# Substitutions in a nanobody against a Thiothrix Roadblock/LC7 protein

How can a nanobody grip a surface where greasy side chains lie among polar and charged ones? It must cover the nonpolar patches without stranding groups that would otherwise hydrogen-bond to water. The target here is a Roadblock/LC7 family protein from Thiothrix, possibly one domain of it, and the site is formed mainly by two helical stretches and nearby loops.

Target sequence: MINLEHVQHVTHQLRHSVPAIESMQLLTVDGLALHRNDTGHDEDKLSALSALLYSAAQRLADFMDEDSPKGMIICIGPSAYVIARMGDELVLGLQVPADLGHPQFLQSVCNFINQHDHTFSMIH

Starting nanobody: QVQLVESGGGLVQPGGSLRLSCAASGFDFSRYWMNWYRQVPGQGLEWVTSISPSGSARYADSVKGRFTVSRDNPKSTVSLQMNSLKPEDTGVYYCMAIDLLEGFPQHWGQGTQVTVSS

Backbone model:
Amino acid sequence: MINLEHVQHVTHQLRHSVPAIESMQLLTVDGLALHRNDTGHDEDKLSALSALLYSAAQRLADFMDEDSPKGMIICIGPSAYVIARMGDELVLGLQVPADLGHPQFLQSVCNFINQHDHTFSMIH
Amino acid sequence: QVQLVESGGGLVQPGGSLRLSCAASGFDFSRYWMNWYRQVPGQGLEWVTSISPSGSARYADSVKGRFTVSRDNPKSTVSLQMNSLKPEDTGVYYCMAIDLLEGFPQHWGQGTQVTVSS
Repeated sequence: MINLEHVQHVTHQLRHSVPAIESMQLLTVDGLALHRNDTGHDEDKLSALSALLYSAAQRLADFMDEDSPKGMIICIGPSAYVIARMGDELVLGLQVPADLGHPQFLQSVCNFINQHDHTFSMIH
Repeated sequence: QVQLVESGGGLVQPGGSLRLSCAASGFDFSRYWMNWYRQVPGQGLEWVTSISPSGSARYADSVKGRFTVSRDNPKSTVSLQMNSLKPEDTGVYYCMAIDLLEGFPQHWGQGTQVTVSS
């Protein structure tokens, strides 16, 4: 069972700590977008593209007979789009400056998520 | 013994200017993204600006064109030039350092007061 309140607190803390994040998308691993509010068409399009990207990565992992993808990094001009797995059921999509299109950034995001996965008392 | 020490705050009239400074010690400054946040009376903590290790700056919409952030890696300092100040810029300004490539360790300063009042 997804604790959406905890997930929202963790993602809020991440965005607060990393103001360089230009946009944030939250999806299920099945590719279903979880919208926080009803805002702009550009957000919906990015969420749909994120779902498509994760679906393709999952199929690649299946073809390789490997576990589900931990994440992916797509470098696009002055930006990067970073997708990170959040627990068993969720995927987080982050648009960031190109400087953060790096495996160490992806690992830092994953570590941040894991550190906050169990504890509500670390979030205000 | 990590320290971030802000300075340069004060009282200024609307339309005036201030320059804040943040001096860092006790960590590898050149690896860290440096940030300014402000606590506005009656509101929560608000992000103002960030500057990457290489000097690329980003600004909140409310301060674009008026504020300029810079860093001096050899001296381990980050500065915030604030021009065309408005009463809504009043608050306590905090310097924050974060290593975005090594698990997001954060260091915070104690803050410096900026008051914009006629």

Every structure and outcome below is computed, and none is measured. Residues are numbered sequentially along each chain, not by an antibody scheme. Each variant is compared with the parent sequence, meaning the best design up to that point.

## 1. F104→Y

The binder's F104, in CDR3, nestles among target L14, V18, F105, S108, V109 and F112. What does adding a hydroxyl do?

The variant is a poorer predicted binder and cannot be placed reliably on the target. This largely nonpolar pocket probably offers little in return for stripping water from a hydroxyl.

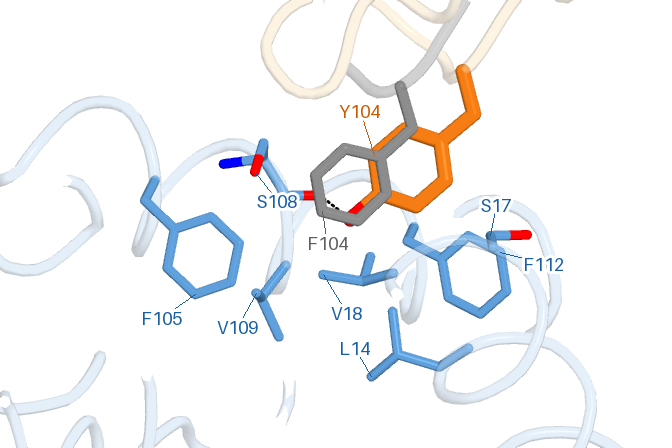
F104→Y near target L14, V18, F105 and F112, with the old side chain gray, the new one orange and target residues blue. These views use one predicted model apiece and draw its polar contacts as dashes; the discussion ignores those that don't recur across predictions.

## 2. S50→D

In CDR2, S50 only grazes target P19. How does aspartate fare here?

It gives a poorer predicted binder, with no dependable binding geometry. Proline has no hydrogen bond to donate, so the carboxylate may be left without a partner.

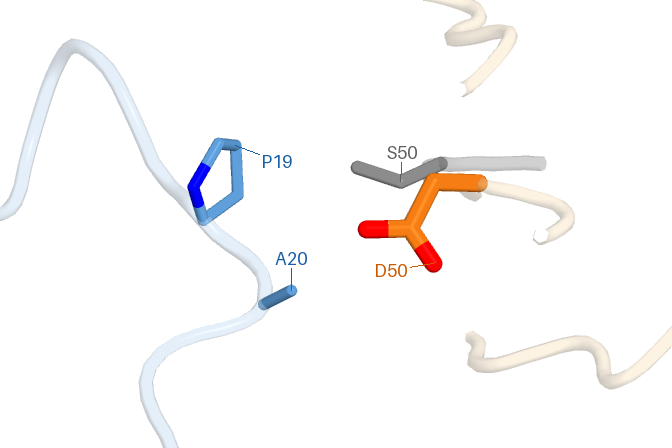
S50→D beside target P19 and A20.

## 3. M96→Y

M96 of CDR3 just reaches target S17. What happens with tyrosine?

This variant is a better predicted binder and becomes the parent sequence. Y96 lies against S17 and hydrogen-bonds to its backbone, a combination that probably explains the gain. Elsewhere, binder R58 trades its packing and salt bridge with target E22 for a bond to the target P19 backbone, and binder L101 loses a backbone bond to target S108.

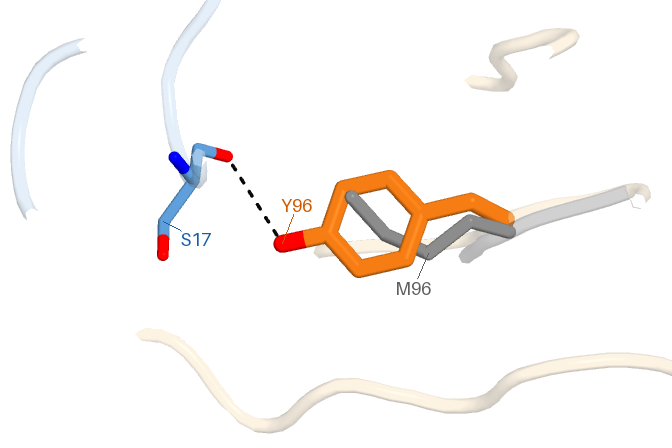
M96→Y beside target S17.

## 4. F104→L

Can leucine stand in for the binder's F104 in the pocket lined by target L14, V18, F105 and F112?

The result is a much poorer predicted binder whose placement is uncertain. Leucine is nonpolar too, but presumably fills less of the cavity than the flat ring.

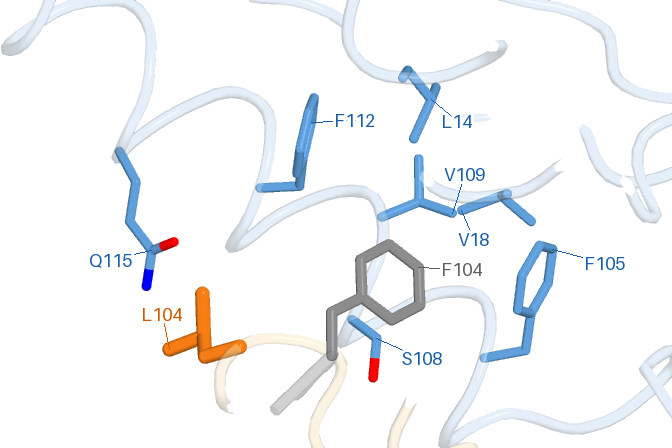
F104→L, overlaid on the parent's pose, among target L14, V18, F105 and F112.

## 5. S52→D

S52 in CDR2 brushes target D99. What follows from substituting aspartate?

A much poorer predicted binder emerges, without a trustworthy docked position. Repulsion between neighboring carboxylates is the likely cause.

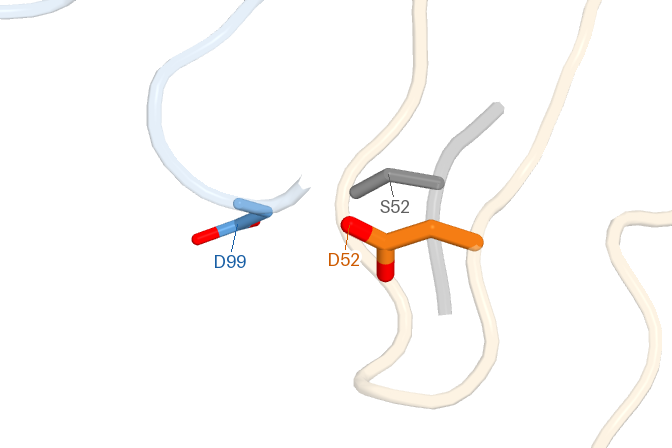
S52→D beside target D99.

## 6. Y96→K

The binder's Y96 rests on target S17 and bonds to its backbone. How does lysine compare?

The lysine variant is a poorer predicted binder. K96 keeps the hydrogen bond but loses the packing, suggesting that the ring's surface contributes.

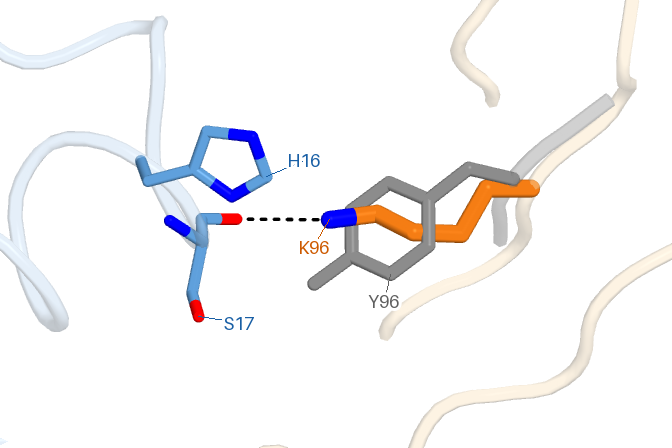
Y96→K near target H16 and S17.

## 7. S52→E

Binder S52 is still in light contact with target D99. What does the longer glutamate do there?

It makes a much poorer predicted binder, again with no reliable placement. An extra methylene apparently does not relieve the conflict between like charges.

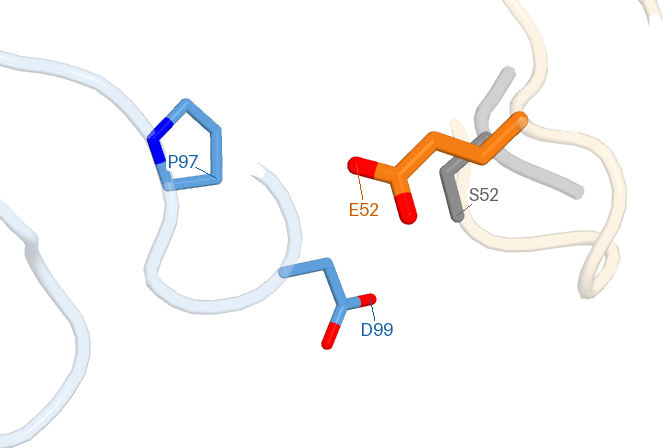
S52→E near target P97 and D99.

## 8. W33→L and I98→W

In the starting complex, W33 of CDR1 covers target A20, P97 and L100, while I98 of CDR3 leans on target S17. What if the first shrinks and the second grows?

Together they yield a much poorer predicted binder that finds no convincing fit. Lost coverage at 33 or crowding at 98 could be responsible; the two cannot be separated.

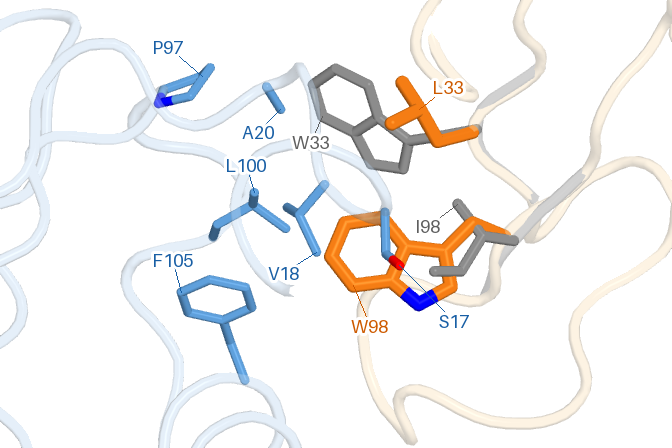
W33→L and I98→W, overlaid on the parent's pose, near target S17, A20, P97 and L100.

## 9. L100→V

The binder's L100, in CDR3, meets target V18 and the target's own L100. What is the effect of valine?

This is a poorer predicted binder, and its orientation is unresolved. Shorter and branched nearer the backbone, valine may not reach both partners.

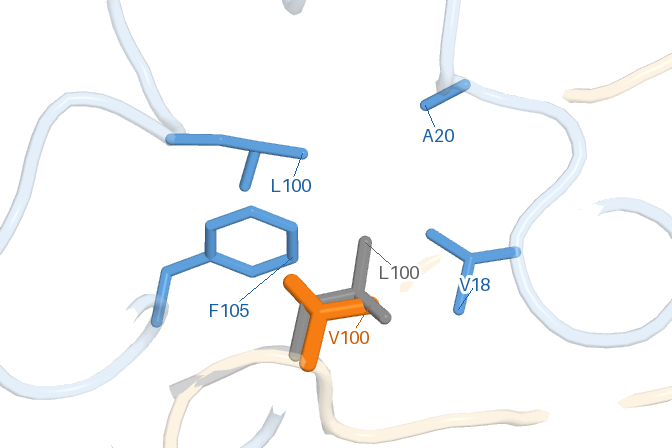
Binder L100→V near target V18, L100 and F105.

## 10. L100→V and L101→N

Binder L100 contacts target V18 and L100, and binder L101 lies along target H102, Q104 and F105. How do valine and asparagine fare together?

The double variant is a much poorer predicted binder with no credible pose. Since valine alone costs less, N101 seems to add harm, perhaps by replacing nonpolar surface with an amide.

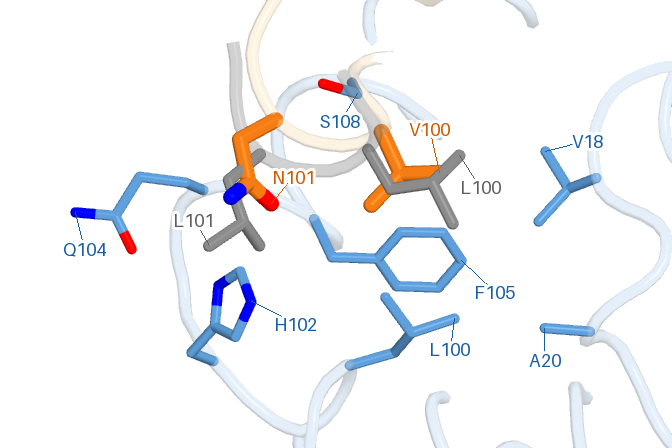
Binder L100→V and L101→N near target V18, H102, Q104 and F105.

## 11. F104→I

What about isoleucine in place of the binder's F104, which sits among target L14, V18, F105, V109 and F112?

It too is a much poorer predicted binder, lacking a well-defined position. With the tyrosine and leucine results, this suggests that the pocket favors an aromatic ring with no polar tip.

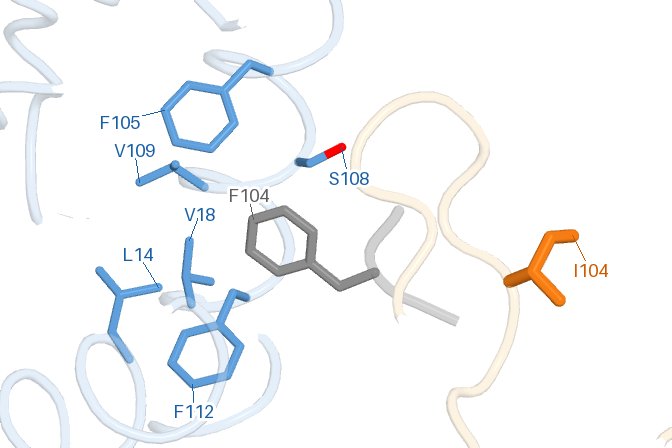
F104→I, overlaid on the parent's pose, among target L14, V18, F105 and F112.

## 12. E102→A

E102 in CDR3 hydrogen-bonds to target Q104. What does trimming it to alanine do?

The trimmed variant is a better predicted binder and is carried forward. A102 only skims target S108, but binder L100 gains a backbone hydrogen bond to that serine. A small side chain may let the loop settle against the helix.

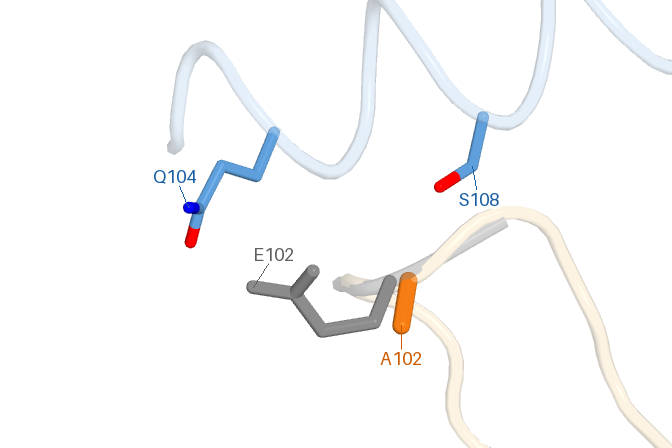
E102→A near target Q104 and S108.

## 13. L101→F

Binder L101 sits against target H102, Q104 and F105. How does phenylalanine compare?

It produces a better predicted binder, the new parent sequence. F101 keeps those partners and adds target L100, so broader coverage probably helps. Binder A102 also gains a backbone bond to target S108, while binder W33 loses its packing on target A20.

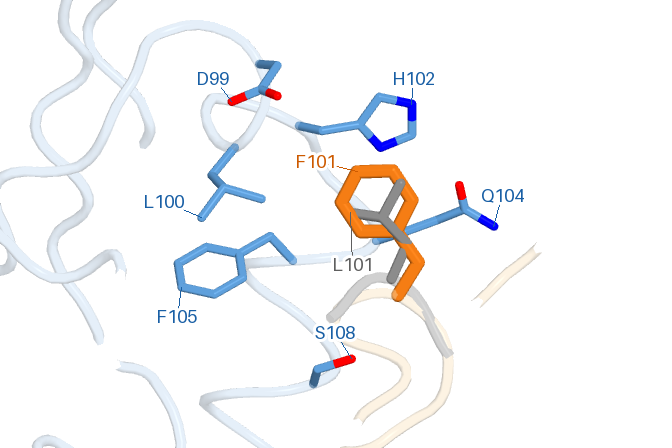
L101→F among target L100, H102, Q104 and F105.

## 14. A57→P

A57 in CDR2 makes no lasting contact with the target. Does proline matter here?

The variant is about as good a predicted binder as the parent sequence, which is retained. P57 also stays clear of the target, consistent with the lack of effect.

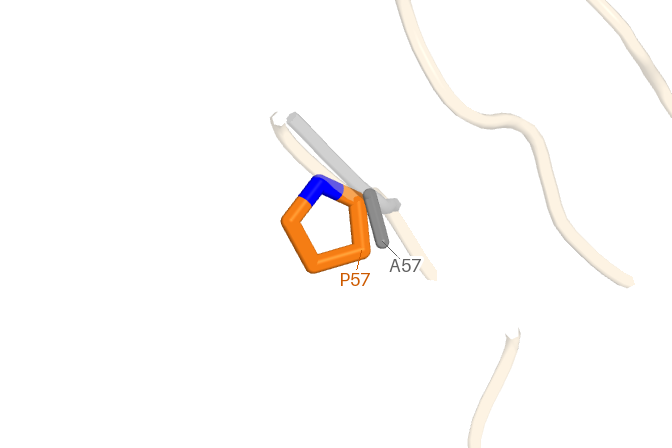
A57→P, with no target residue close enough to draw.

## 15. A102→L

The backbone of binder A102 hydrogen-bonds to target S108. What happens with leucine?

A much poorer predicted binder results, and no pose is well supported. As alanine also outperforms glutamate, bulk here may hold the loop off the helix.

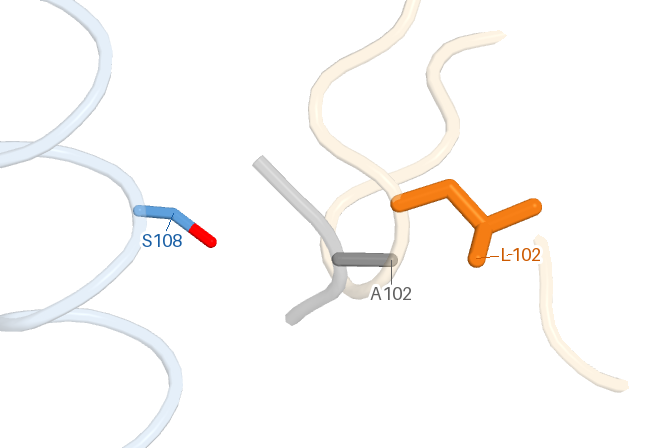
A102→L, overlaid on the parent's pose, beside target S108.

## 16. D28→T and F101→D

D28 in CDR1 has no persistent target contact, whereas binder F101 spans target L100, H102, Q104 and F105. What do these two substitutions do?

They give a much poorer predicted binder. T28 remains out of contact. D101 hydrogen-bonds to target H102 and packs against it and Q104, but gives up target L100 and F105. Contacts gained by binder W33, S52 and L100 do not compensate. Losing the ring is the likelier cause, though neither substitution is tested alone.

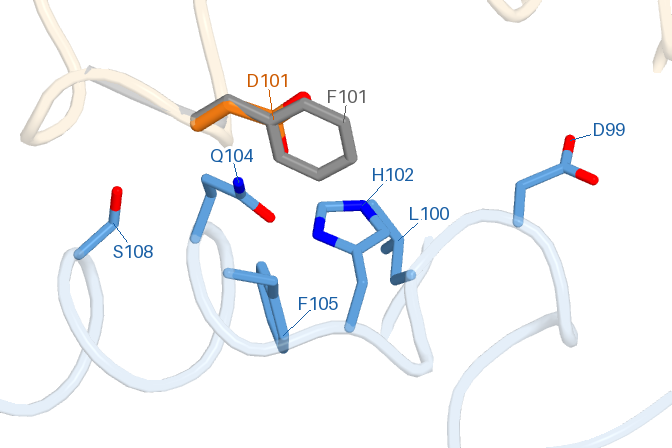
F101→D near target L100, H102, Q104 and F105.

## 17. S52→N and G103→N

Binder S52 lies at the edge of target D99, and G103 of CDR3 bonds through its backbone to target S108. How does asparagine at both positions fare?

The pair makes a better predicted binder and is kept. N52 hydrogen-bonds to D99, plausibly because a neutral amide can donate where aspartate and glutamate would repel. N103 retains the S108 bond and adds both packing and a hydrogen bond with target N111. Either substitution, or both, could account for the gain.

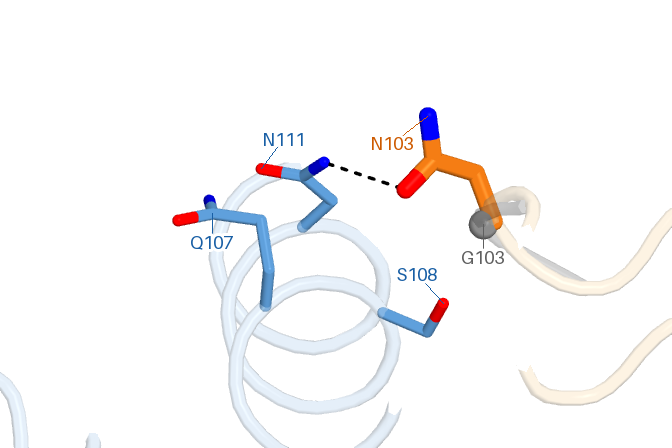
G103→N near target Q107, S108 and N111.

## The final design

The best design carries M96→Y, E102→A, L101→F, S52→N and G103→N. It is a much better predicted binder than the starting nanobody, although its modelled interface is only moderately certain.

Final nanobody: QVQLVESGGGLVQPGGSLRLSCAASGFDFSRYWMNWYRQVPGQGLEWVTSINPSGSARYADSVKGRFTVSRDNPKSTVSLQMNSLKPEDTGVYYCYAIDLFANFPQHWGQGTQVTVSS

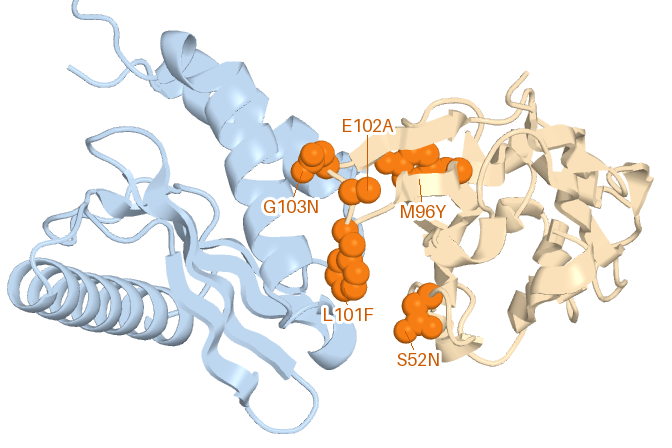
The final complex, with the target pale blue, the binder pale orange and the side chains that differ from the start as orange spheres.

## What this target wants

The predictions favor a nonpolar CDR3 core. Binder F104 fills the pocket around target L14, V18, F105, V109 and F112, binder L100 reaches target V18 and L100, and binder F101 covers the patch around target H102 and F105. A small residue at binder 102 suits a loop whose backbone bonds to target S108.

Around this core, they favor neutral hydrogen-bonding side chains: binder Y96 at target S17 and, as a pair, binder N52 and N103 at target D99 and N111. Binder W33, Y37, W47, R58 and I98 also make contact, but are not tested individually.

The predictions argue against acids at binder positions 50 and 52, lysine at 96, valine at 100, bulk at 102, and tyrosine or branched aliphatic residues at 104. Small polar residues at 101 also look unfavorable, though they are seen only in double substitutions.